# Side-chain swaps in a nanobody against a DUF402 protein

The target was a DUF402 domain-containing protein from Chloroflexota, possibly one domain of a longer chain. The site combined strands rich in aromatic residues with surrounding loops and an acidic stretch at the end of the sequence.

Target: MITVVKQNPLGEAKVQYQGEIVERTSHKVIIQAYWSRTTKNLGYTSFEPGDRFIEYYYSNRWFNIFDIASTDGERKGWYCNIAEPAVIFDNRIEQVDLLLDVWVTPKGETLILDEDE

Starting nanobody (VHH): QVQLQESGGGLVQAGGSLRLSCAASERSIGKYAIGWFRQAPGREREFLAQISRSGRKAYYAESVKDRTTISRDNAKNTVYLEMNNLNADDTGIYFCAARDPGWSPIWADWDYWGQGTQVTVSS

Computed backbone of the complex, before any changes:
């Protein structure tokens, strides 16, 4: 088990959750986590309790990637967050989100989110 | 803390249209991405649409996307929801809400809600 701590650019850390390590290398960690919050509908997708998130974190890349599927195994899409390189500890991942995101549909269509950078 | 106020609700005949407005305290609507939601009696609150701070991106719930338009005029401190071809299932309280701009959409909550405006669709 590993703890993920998400921070915003102001240093606030209101988002924290645990996941299971799937793979760890020198600069990458892949975890499996589940949506545990209430349903969130964004229009272009929705996240429901139990949705599976396979999350890719890099200590040397300025992004992360979430591969998201429903509890039935049907893929919802990929969420790419622009973020500072993750700081990866033995039992914790810390990362600052830079508030620019991309959604990729199962068919490969891309939506650039938060155009107001 | 932003305060939101909806307006434009009321009685509408089936087949008709609605146009709702959402305004923010201190003329601050432009600081926020805005969503519209509704709640029918005895049901959970339902997402309808959201619009980015600039108004360049809008996203809709699948169930209403073919008859719904969200738009904004930040100079007038207003976000609008238009919905056409109304039916009885559209009856409910309609809310606008603002999302915390300090977090990406996946993490941001709808933290600030208006009081809601009633829309009633008659046959």
């Amino acid at each position: 088990m590993i703890t993920v701590v998400k921070q915003n650019p102001l240093g606030e850390a209101k988002v924290q959750y645990q996941g299971e390590i799937v793979e760890r290398t020198s600069h990458k960690v892949i975890i499996q986590a589940y949506w545990s919050r209430t349903t969130k509908n964004l229009g272009y997708t929705s996240f429901e309790p139990g949705d599976r998130f396979i999350e890719y974190y890099y200590s040397n890349r300025w992004f992360n990637i979430f591969d998201i599927a429903s509890t039935d195994g049907e893929r919802k899409g990929w969420y790419c967050n622009i973020a500072e390189p993750a700081v990866i500890f033995d039992n914790r991942i810390e990362q600052v989100d830079l508030l620019l995101d991309v959604w990729v549909t199962p068919k490969g269509e891309t939506l650039i989110l938060d155009e107001d950078e | 803390q932003v305060q939101l106020q909806e307006s434009g609700g009321g009685l509408v005949q089936a087949g008709g249209s609605l146009r709702l407005s959402c305004a923010a305290s201190e003329r601050s609507i432009g600081k926020y991405a805005i969503g519209w939601f509704r709640q029918a009696p005895g049901r959970e609150r339902e997402f309808l649409a959201q619009i980015s701070r600039s108004g360049r991106k809008a996203y809709y719930a699948e169930s209403v996307k073919d008859r719904t338009t969200i738009s904004r005029d930040n100079a007038k401190n207003t976000v609008y929801l238009e919905m056409n071809n109304l039916n009885a299932d559209d009856t409910g309280i309609y809310f606008c809400a603002a999302r915390d701009p300090g977090w990406s959409p996946i993490w941001a909550d709808w933290d600030y809600w208006g009081q809601g405006t009633q829309v009633t669709v008659s046959s």

Every structure and effect described here was computed rather than measured. Numbering runs sequentially along each chain, with no antibody scheme. Each mutant was built on, and compared with, the best design so far, called the template.

## 1. I106→Y

Binder I106, in CDR3, lay against target F47, F66 and Y79, while its backbone hydrogen-bonded to K40 and Y79. For the complex, I106→Y was predicted to be a strongly affinity-reducing change. No reliable binding pose emerged. Tyrosine was probably too long and too polar for an aromatic pocket that accommodated a compact, branched hydrocarbon.

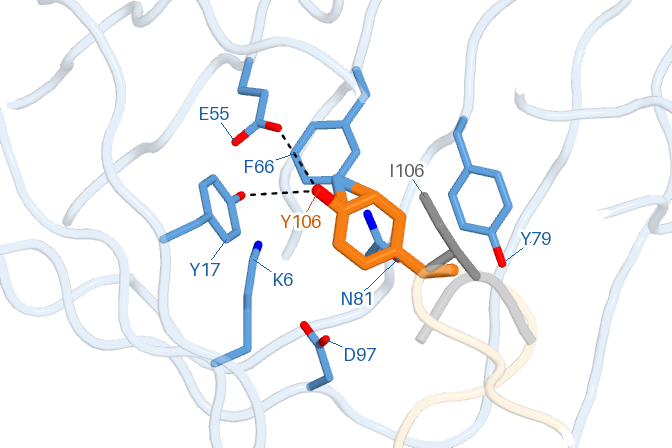
I106→Y, with the old side chain in gray, the new one in orange, and target residues including Y17, F66 and Y79 in blue. The close-ups each come from a single predicted structure, whose polar contacts are dashed; the text goes by what most predictions agree on, which may be fewer bonds.

## 2. P105→Y

The neighboring CDR3 residue, P105, made a backbone hydrogen bond to target K40. Taken on its own, P105→Y appeared to disfavor predicted binding heavily. The mutant could not be placed with confidence. Proline restricts the backbone, so the swap may have loosened the loop, added a ring that did not fit, or both.

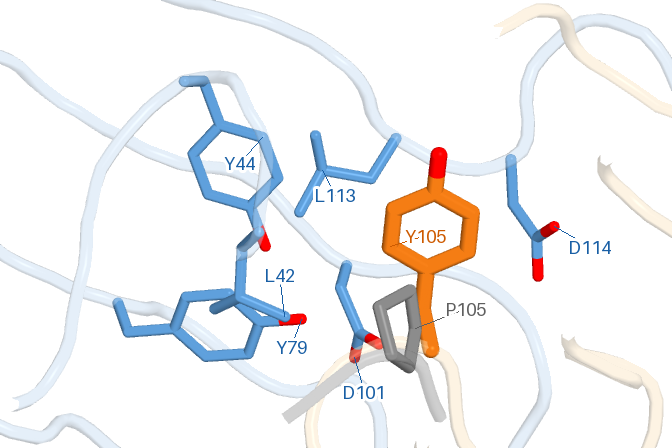
P105→Y beside target L42, Y44, Y79 and L113.

## 3. R53→S/G102→P

In CDR2, R53 formed a salt bridge with target D116 and hydrogen-bonded to its backbone. In CDR3, the G102 backbone bonded to target N8. With R53→S/G102→P, modelled binding suffered badly, and no dependable pose was found. Serine gave up the charge, while proline removed a backbone NH and glycine's flexibility. Either could have contributed.

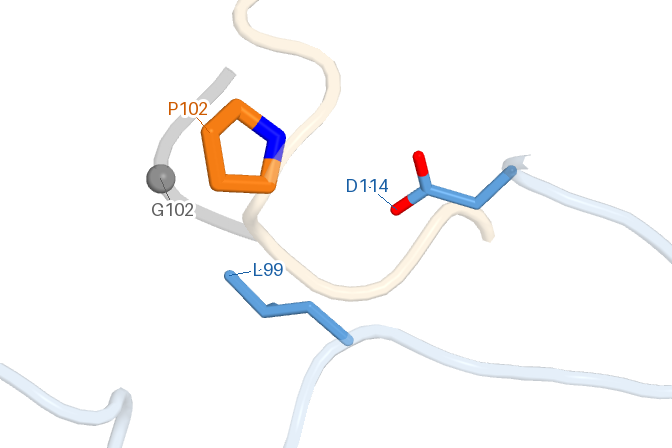
G102→P, laid onto the earlier design's pose, near target L99 and D114.

## 4. Y59→S/D100→N

Y59 in CDR2 rested on target Y44 and L111, while D100 in CDR3 only grazed target K14. The Y59→S/D100→N mutant was predicted to lose a great deal of affinity. Its position on the target was uncertain. Losing the ring's hydrophobic surface was a plausible cause, although neither swap was tested alone.

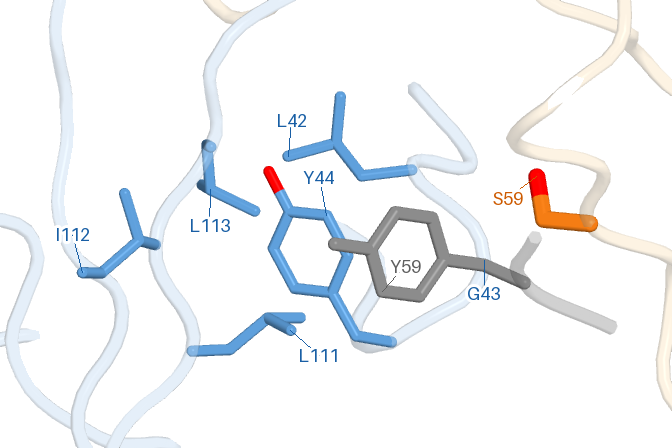
Y59→S with target Y44, L111 and L113.

## 5. R53→G

This swap changed only binder R53, the salt-bridge partner of target D116. By itself, R53→G appeared to disfavor binding in the prediction. Glycine made a backbone hydrogen bond to D116, but the salt bridge was gone, and binder framework residue F47 lost touch with target L42. A new bridge from binder D109 to target K40 did not compensate, suggesting that arginine's charge was useful beside the acidic stretch.

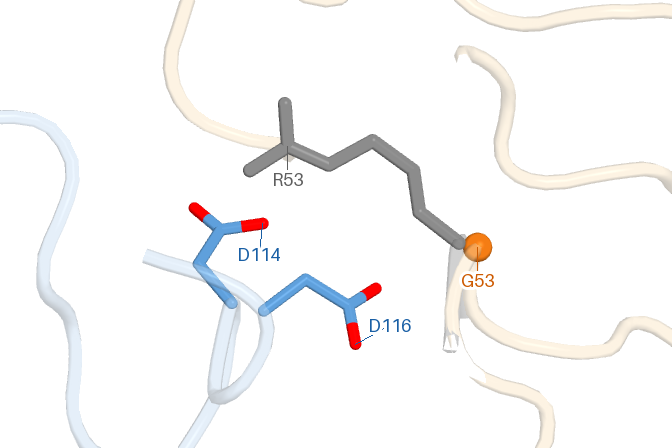
R53→G near target D114 and D116.

## 6. K57→E

K57 in CDR2 had only marginal contact with target I112 and E115. With K57→E, predicted binding was essentially unaffected, and the template stayed. The glutamate sat near the like charge of E115, and binder F47 came away from target N41, L42 and G43, while binder D111 gained a salt bridge to target K14. These changes may have offset one another.

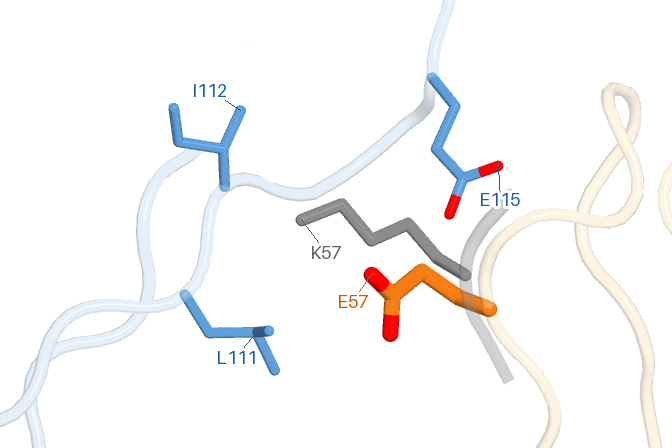
K57→E alongside target L111, I112 and E115.

## 7. S54→N/Y59→F

Binder S54 hydrogen-bonded to target D116 through both backbone and side chain, and binder Y59 leaned on target Y44 and L111. In the computed complex, S54→N/Y59→F was roughly affinity-neutral and was not kept. N54 merely brushed target E115 and D116, while F59 contacted Y44 and L113. Unless the swaps masked each other, both hydroxyls were dispensable.

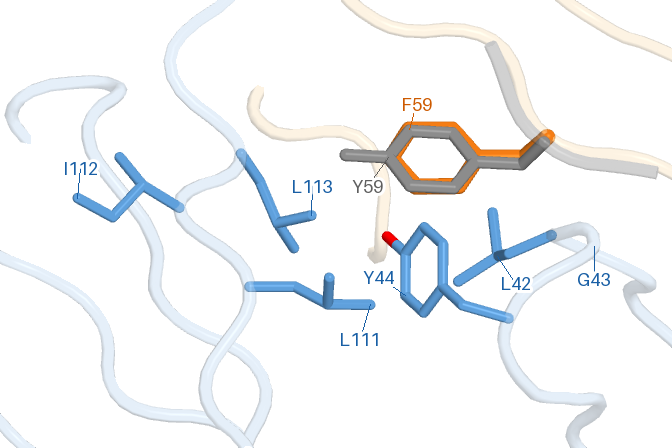
Y59→F with target Y44, L111 and L113.

## 8. S104→T

S104 in CDR3 hydrogen-bonded to target D97 and D101. On its own, S104→T appeared to disfavor modelled binding. Threonine pressed against target L99 and D101 without making those hydrogen bonds. Binder F47 also left the target's N41–G43 loop, though binder D109 gained a bridge to K40. The extra methyl probably kept the hydroxyl from lining up with the carboxylates.

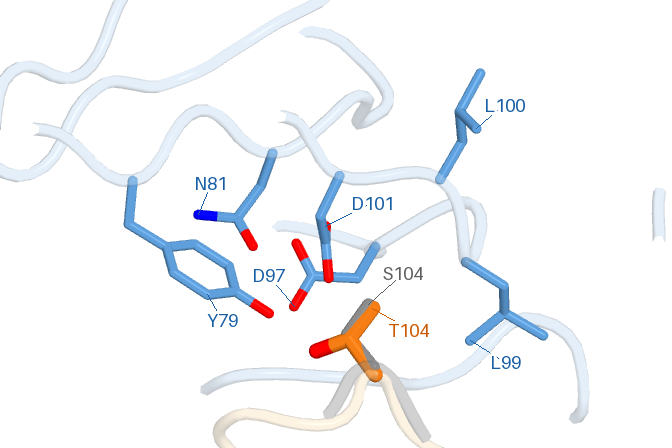
S104→T among target D97, L99 and D101.

## 9. S52→T

S52 in CDR2 scarcely reached target E115 and D116. With S52→T, predicted binding improved, and this mutant became the template. Threonine now nestled against E115. Its methyl likely filled a gap left by serine, since even a glutamate offers nonpolar carbons to pack against.

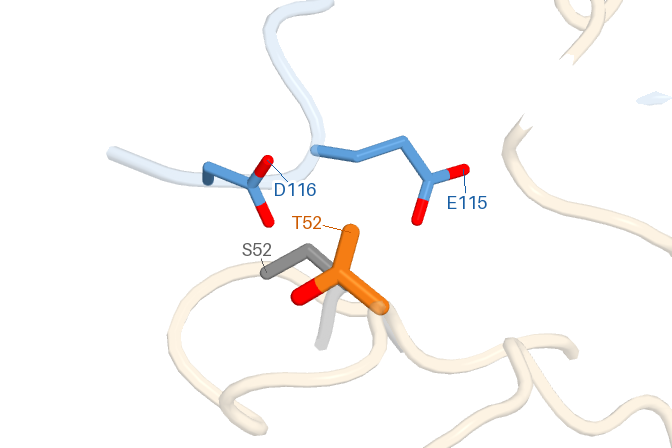
S52→T next to target E115 and D116.

## 10. K57→R

In the new template, binder K57 hydrogen-bonded to the backbone of target I112. K57→R was predicted to be an affinity-reducing change. Arginine kept that bond and added packing against I112, and binder I106 reached target W35. The contacts did not explain the loss.

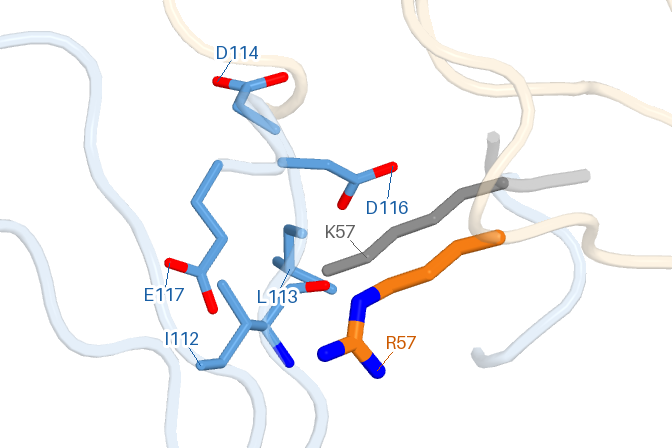
K57→R near target I112, D116 and E117.

## 11. D109→P

D109 in CDR3, originally salt-bridged to target R37, only skimmed target K40 in this template. Taken alone, D109→P appeared to disfavor predicted binding severely. No trustworthy pose resulted. With so little direct contact to lose, the likelier explanation was that proline distorted the loop presenting the preceding residues.

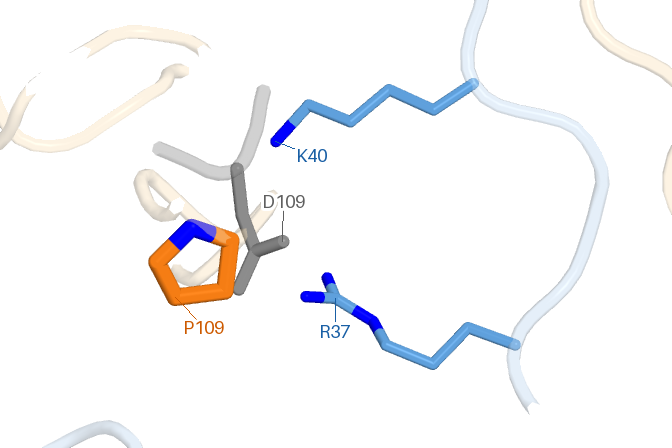
D109→P with target R37 and K40.

## 12. P105→Y

This swap recurred on the T52 template, where the binder's P105 backbone still bonded to target K40. With P105→Y, computed binding again suffered greatly, leaving no convincing pose. The CDR2 change evidently did not relieve the need for proline's shape or small size.

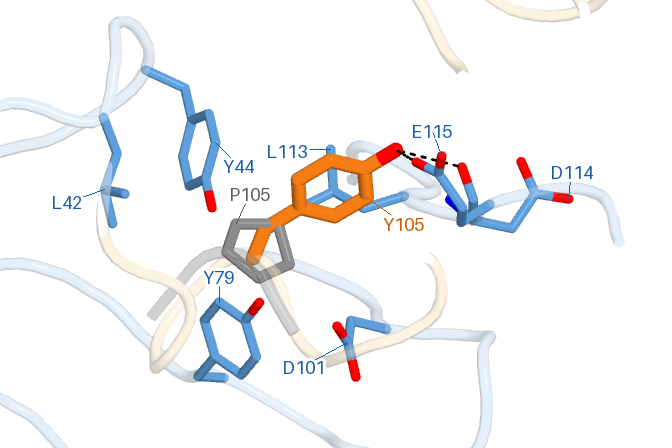
P105→Y among target Y44, Y79, D101 and E115.

## 13. T52→S/S104→N

Binder T52 sat against target E115, and binder S104 bonded to target D97 and D101. For the modelled complex, T52→S/S104→N was a sharply affinity-reducing change. The restored serine hardly touched the target, and N104 bonded to N81 and D97 but not D101. Binder W103 lost target E12 and V15, and binder K57 lost its bond to I112, although binder I106 and W107 gained target W35. Undoing the earlier gain presumably cost something, and the longer asparagine may also have displaced CDR3.

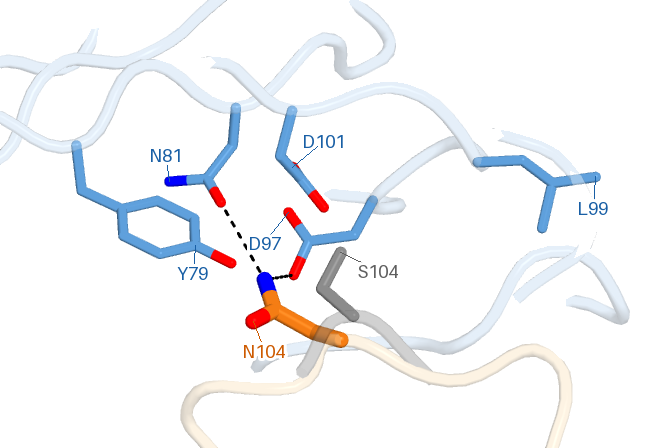
S104→N with target N81, D97 and D101.

## 14. S54→A/I106→Y

Binder S54 had no consistent partner in this template, whereas I106 still occupied the pocket of target F47, F66 and Y79. Taken together, S54→A/I106→Y appeared to disfavor predicted binding strongly. The mutant had no well-defined pose. I106→Y alone had done the same in mutant 1, making tyrosine the likely cause.

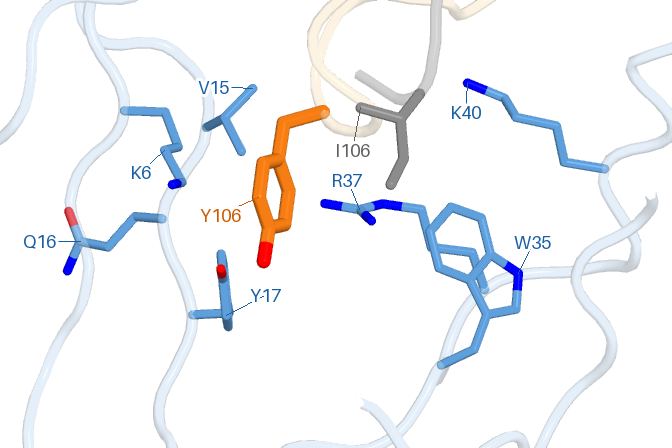
I106→Y, laid onto the earlier design's pose, near target Y17, W35 and K40.

## 15. A33→P/T52→I

A33 in CDR1 made glancing contact with target E115, the residue against which binder T52 rested. With A33→P/T52→I, predicted binding improved greatly, and both swaps entered the template. P33 still only grazed E115, but I52 now lay against target E117, and binder I106 added target W35. Isoleucine may have offered more surface to the glutamate's carbon chain, and proline may have stiffened the end of CDR1. Their contributions could not be separated.

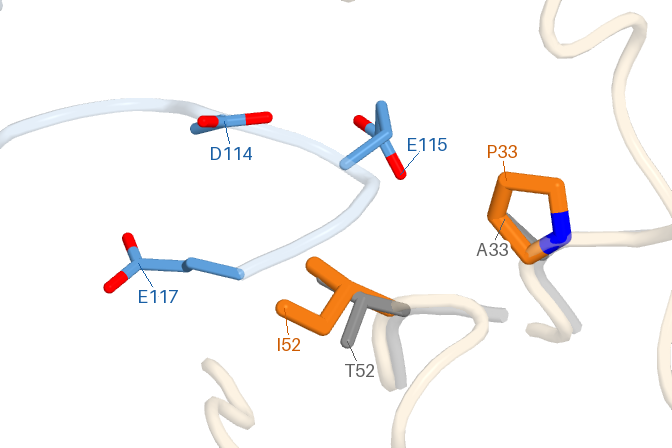
A33→P/T52→I beside target D114, E115 and E117.

## 16. G102→N

Binder G102 met target N8 through a backbone hydrogen bond. G102→N was computed to be about affinity-neutral, so the template kept glycine. Asparagine preserved the bond and touched target L10, while binder K57 lost the salt bridge and packing it had with target E117 in this template. The position apparently had room for a side chain.

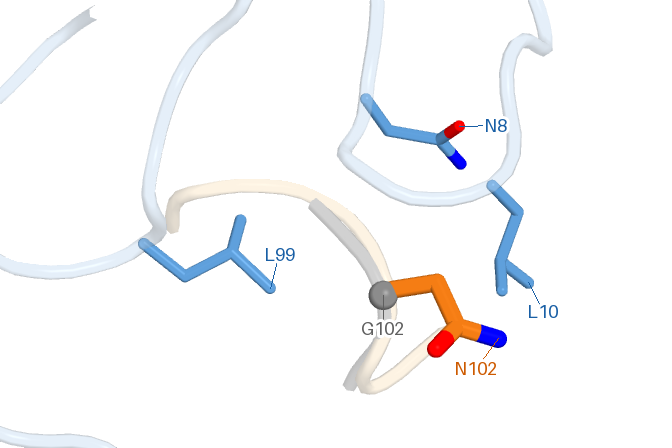
G102→N with target N8, L10 and L99.

## 17. Y59→L

Binder Y59 lay against target Y44. In isolation, Y59→L appeared to disfavor modelled binding by a wide margin. Leucine still touched Y44, but binder K57 lost target E117 and binder S104 lost its bond to D101. New contacts from binder S54 and D109 to target D116 and K40 did not make up for this. Given the earlier mutants carrying phenylalanine and serine, a flat aromatic ring seemed to matter more than hydrophobicity alone.

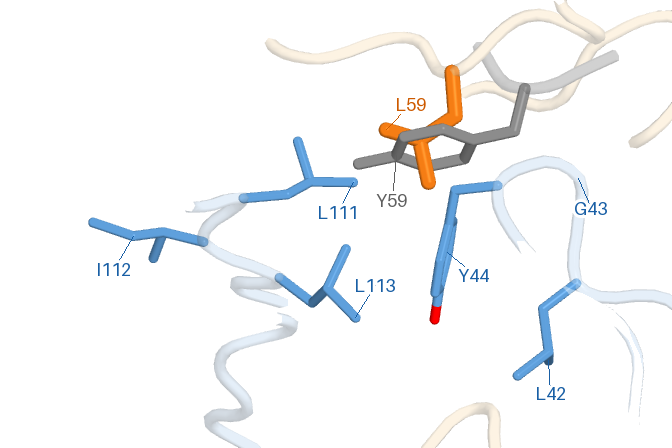
Y59→L near target Y44, L111 and L113.

## 18. A58→T/W103→Y

A58 in CDR2 had no lasting target contact, while W103 in CDR3 spread across target K6–N8 and E12–V15. With A58→T/W103→Y, predicted binding suffered heavily. T58 remained uninvolved, and Y103 retained only N8 and K14. Binder G102 lost its bond to N8 and binder K57 lost target E117, although Y59 gained target L113. The smaller ring probably could not cover tryptophan's footprint, but an effect of T58 could not be excluded.

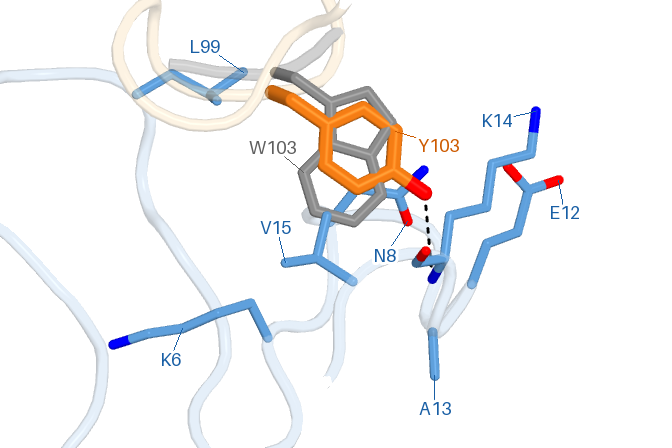
W103→Y with target K6, N8, K14 and V15.

## 19. A108→Y

A108 in CDR3 hydrogen-bonded through its backbone to target K40. A108→Y was predicted to reduce affinity substantially. Tyrosine kept the bond and reached target L42, and binder S54 picked up bonds to D116. However, binder K57 lost target E117 and binder G102 lost its bond to N8. Making room for the ring may have shifted the nanobody on the site.

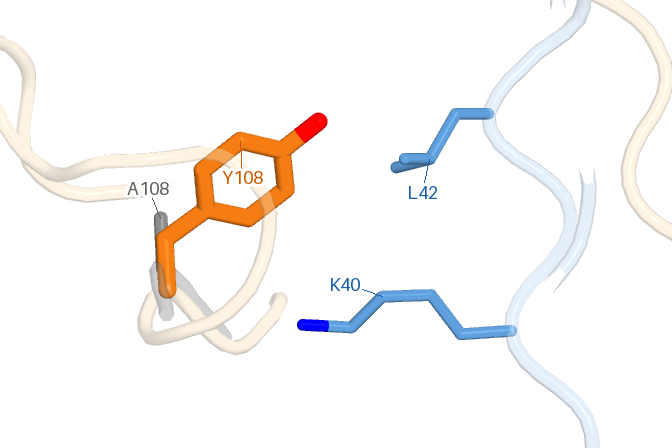
A108→Y beside target K40 and L42.

## The final design and what the target wants

The best design was mutant 15, which differed from the start by A33→P/S52→I. Its predicted binding was far better than the starting nanobody's, and its interface was modelled with confidence.

Final nanobody: QVQLQESGGGLVQAGGSLRLSCAASERSIGKYPIGWFRQAPGREREFLAQIIRSGRKAYYAESVKDRTTISRDNAKNTVYLEMNNLNADDTGIYFCAARDPGWSPIWADWDYWGQGTQVTVSS

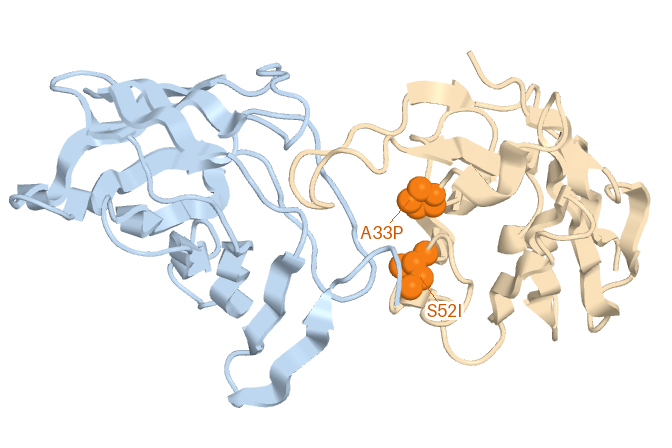
The whole final complex, with the target pale blue, the binder pale orange and the A33→P/S52→I side chains as orange spheres.

The predictions favored keeping the binder's CDR3 core intact. That meant a broad tryptophan at 103, a small serine at 104 for target D97 and D101, proline at 105, and isoleucine at 106 in the pocket of target W35, F47, F53, F66 and Y79. Binder W107, never swapped, covered target K6, V15, Y17 and F66, and a small residue suited 108, whose backbone helped hold target K40.

Outside CDR3, they favored an aromatic ring at binder position 59 against target Y44, and arginine at 53 opposite target D116. The gains came beside the acidic stretch, from a branched side chain at 52: first threonine, then isoleucine together with proline at 33.

The predictions argued against tyrosine at binder positions 105, 106 or 108, proline at 109, leucine at 59, and enlarging S104 even by a methyl. Extra contacts were no guarantee either: arginine at 57 and tyrosine at 108 each touched more of the target than the residue they replaced, yet both lowered predicted binding.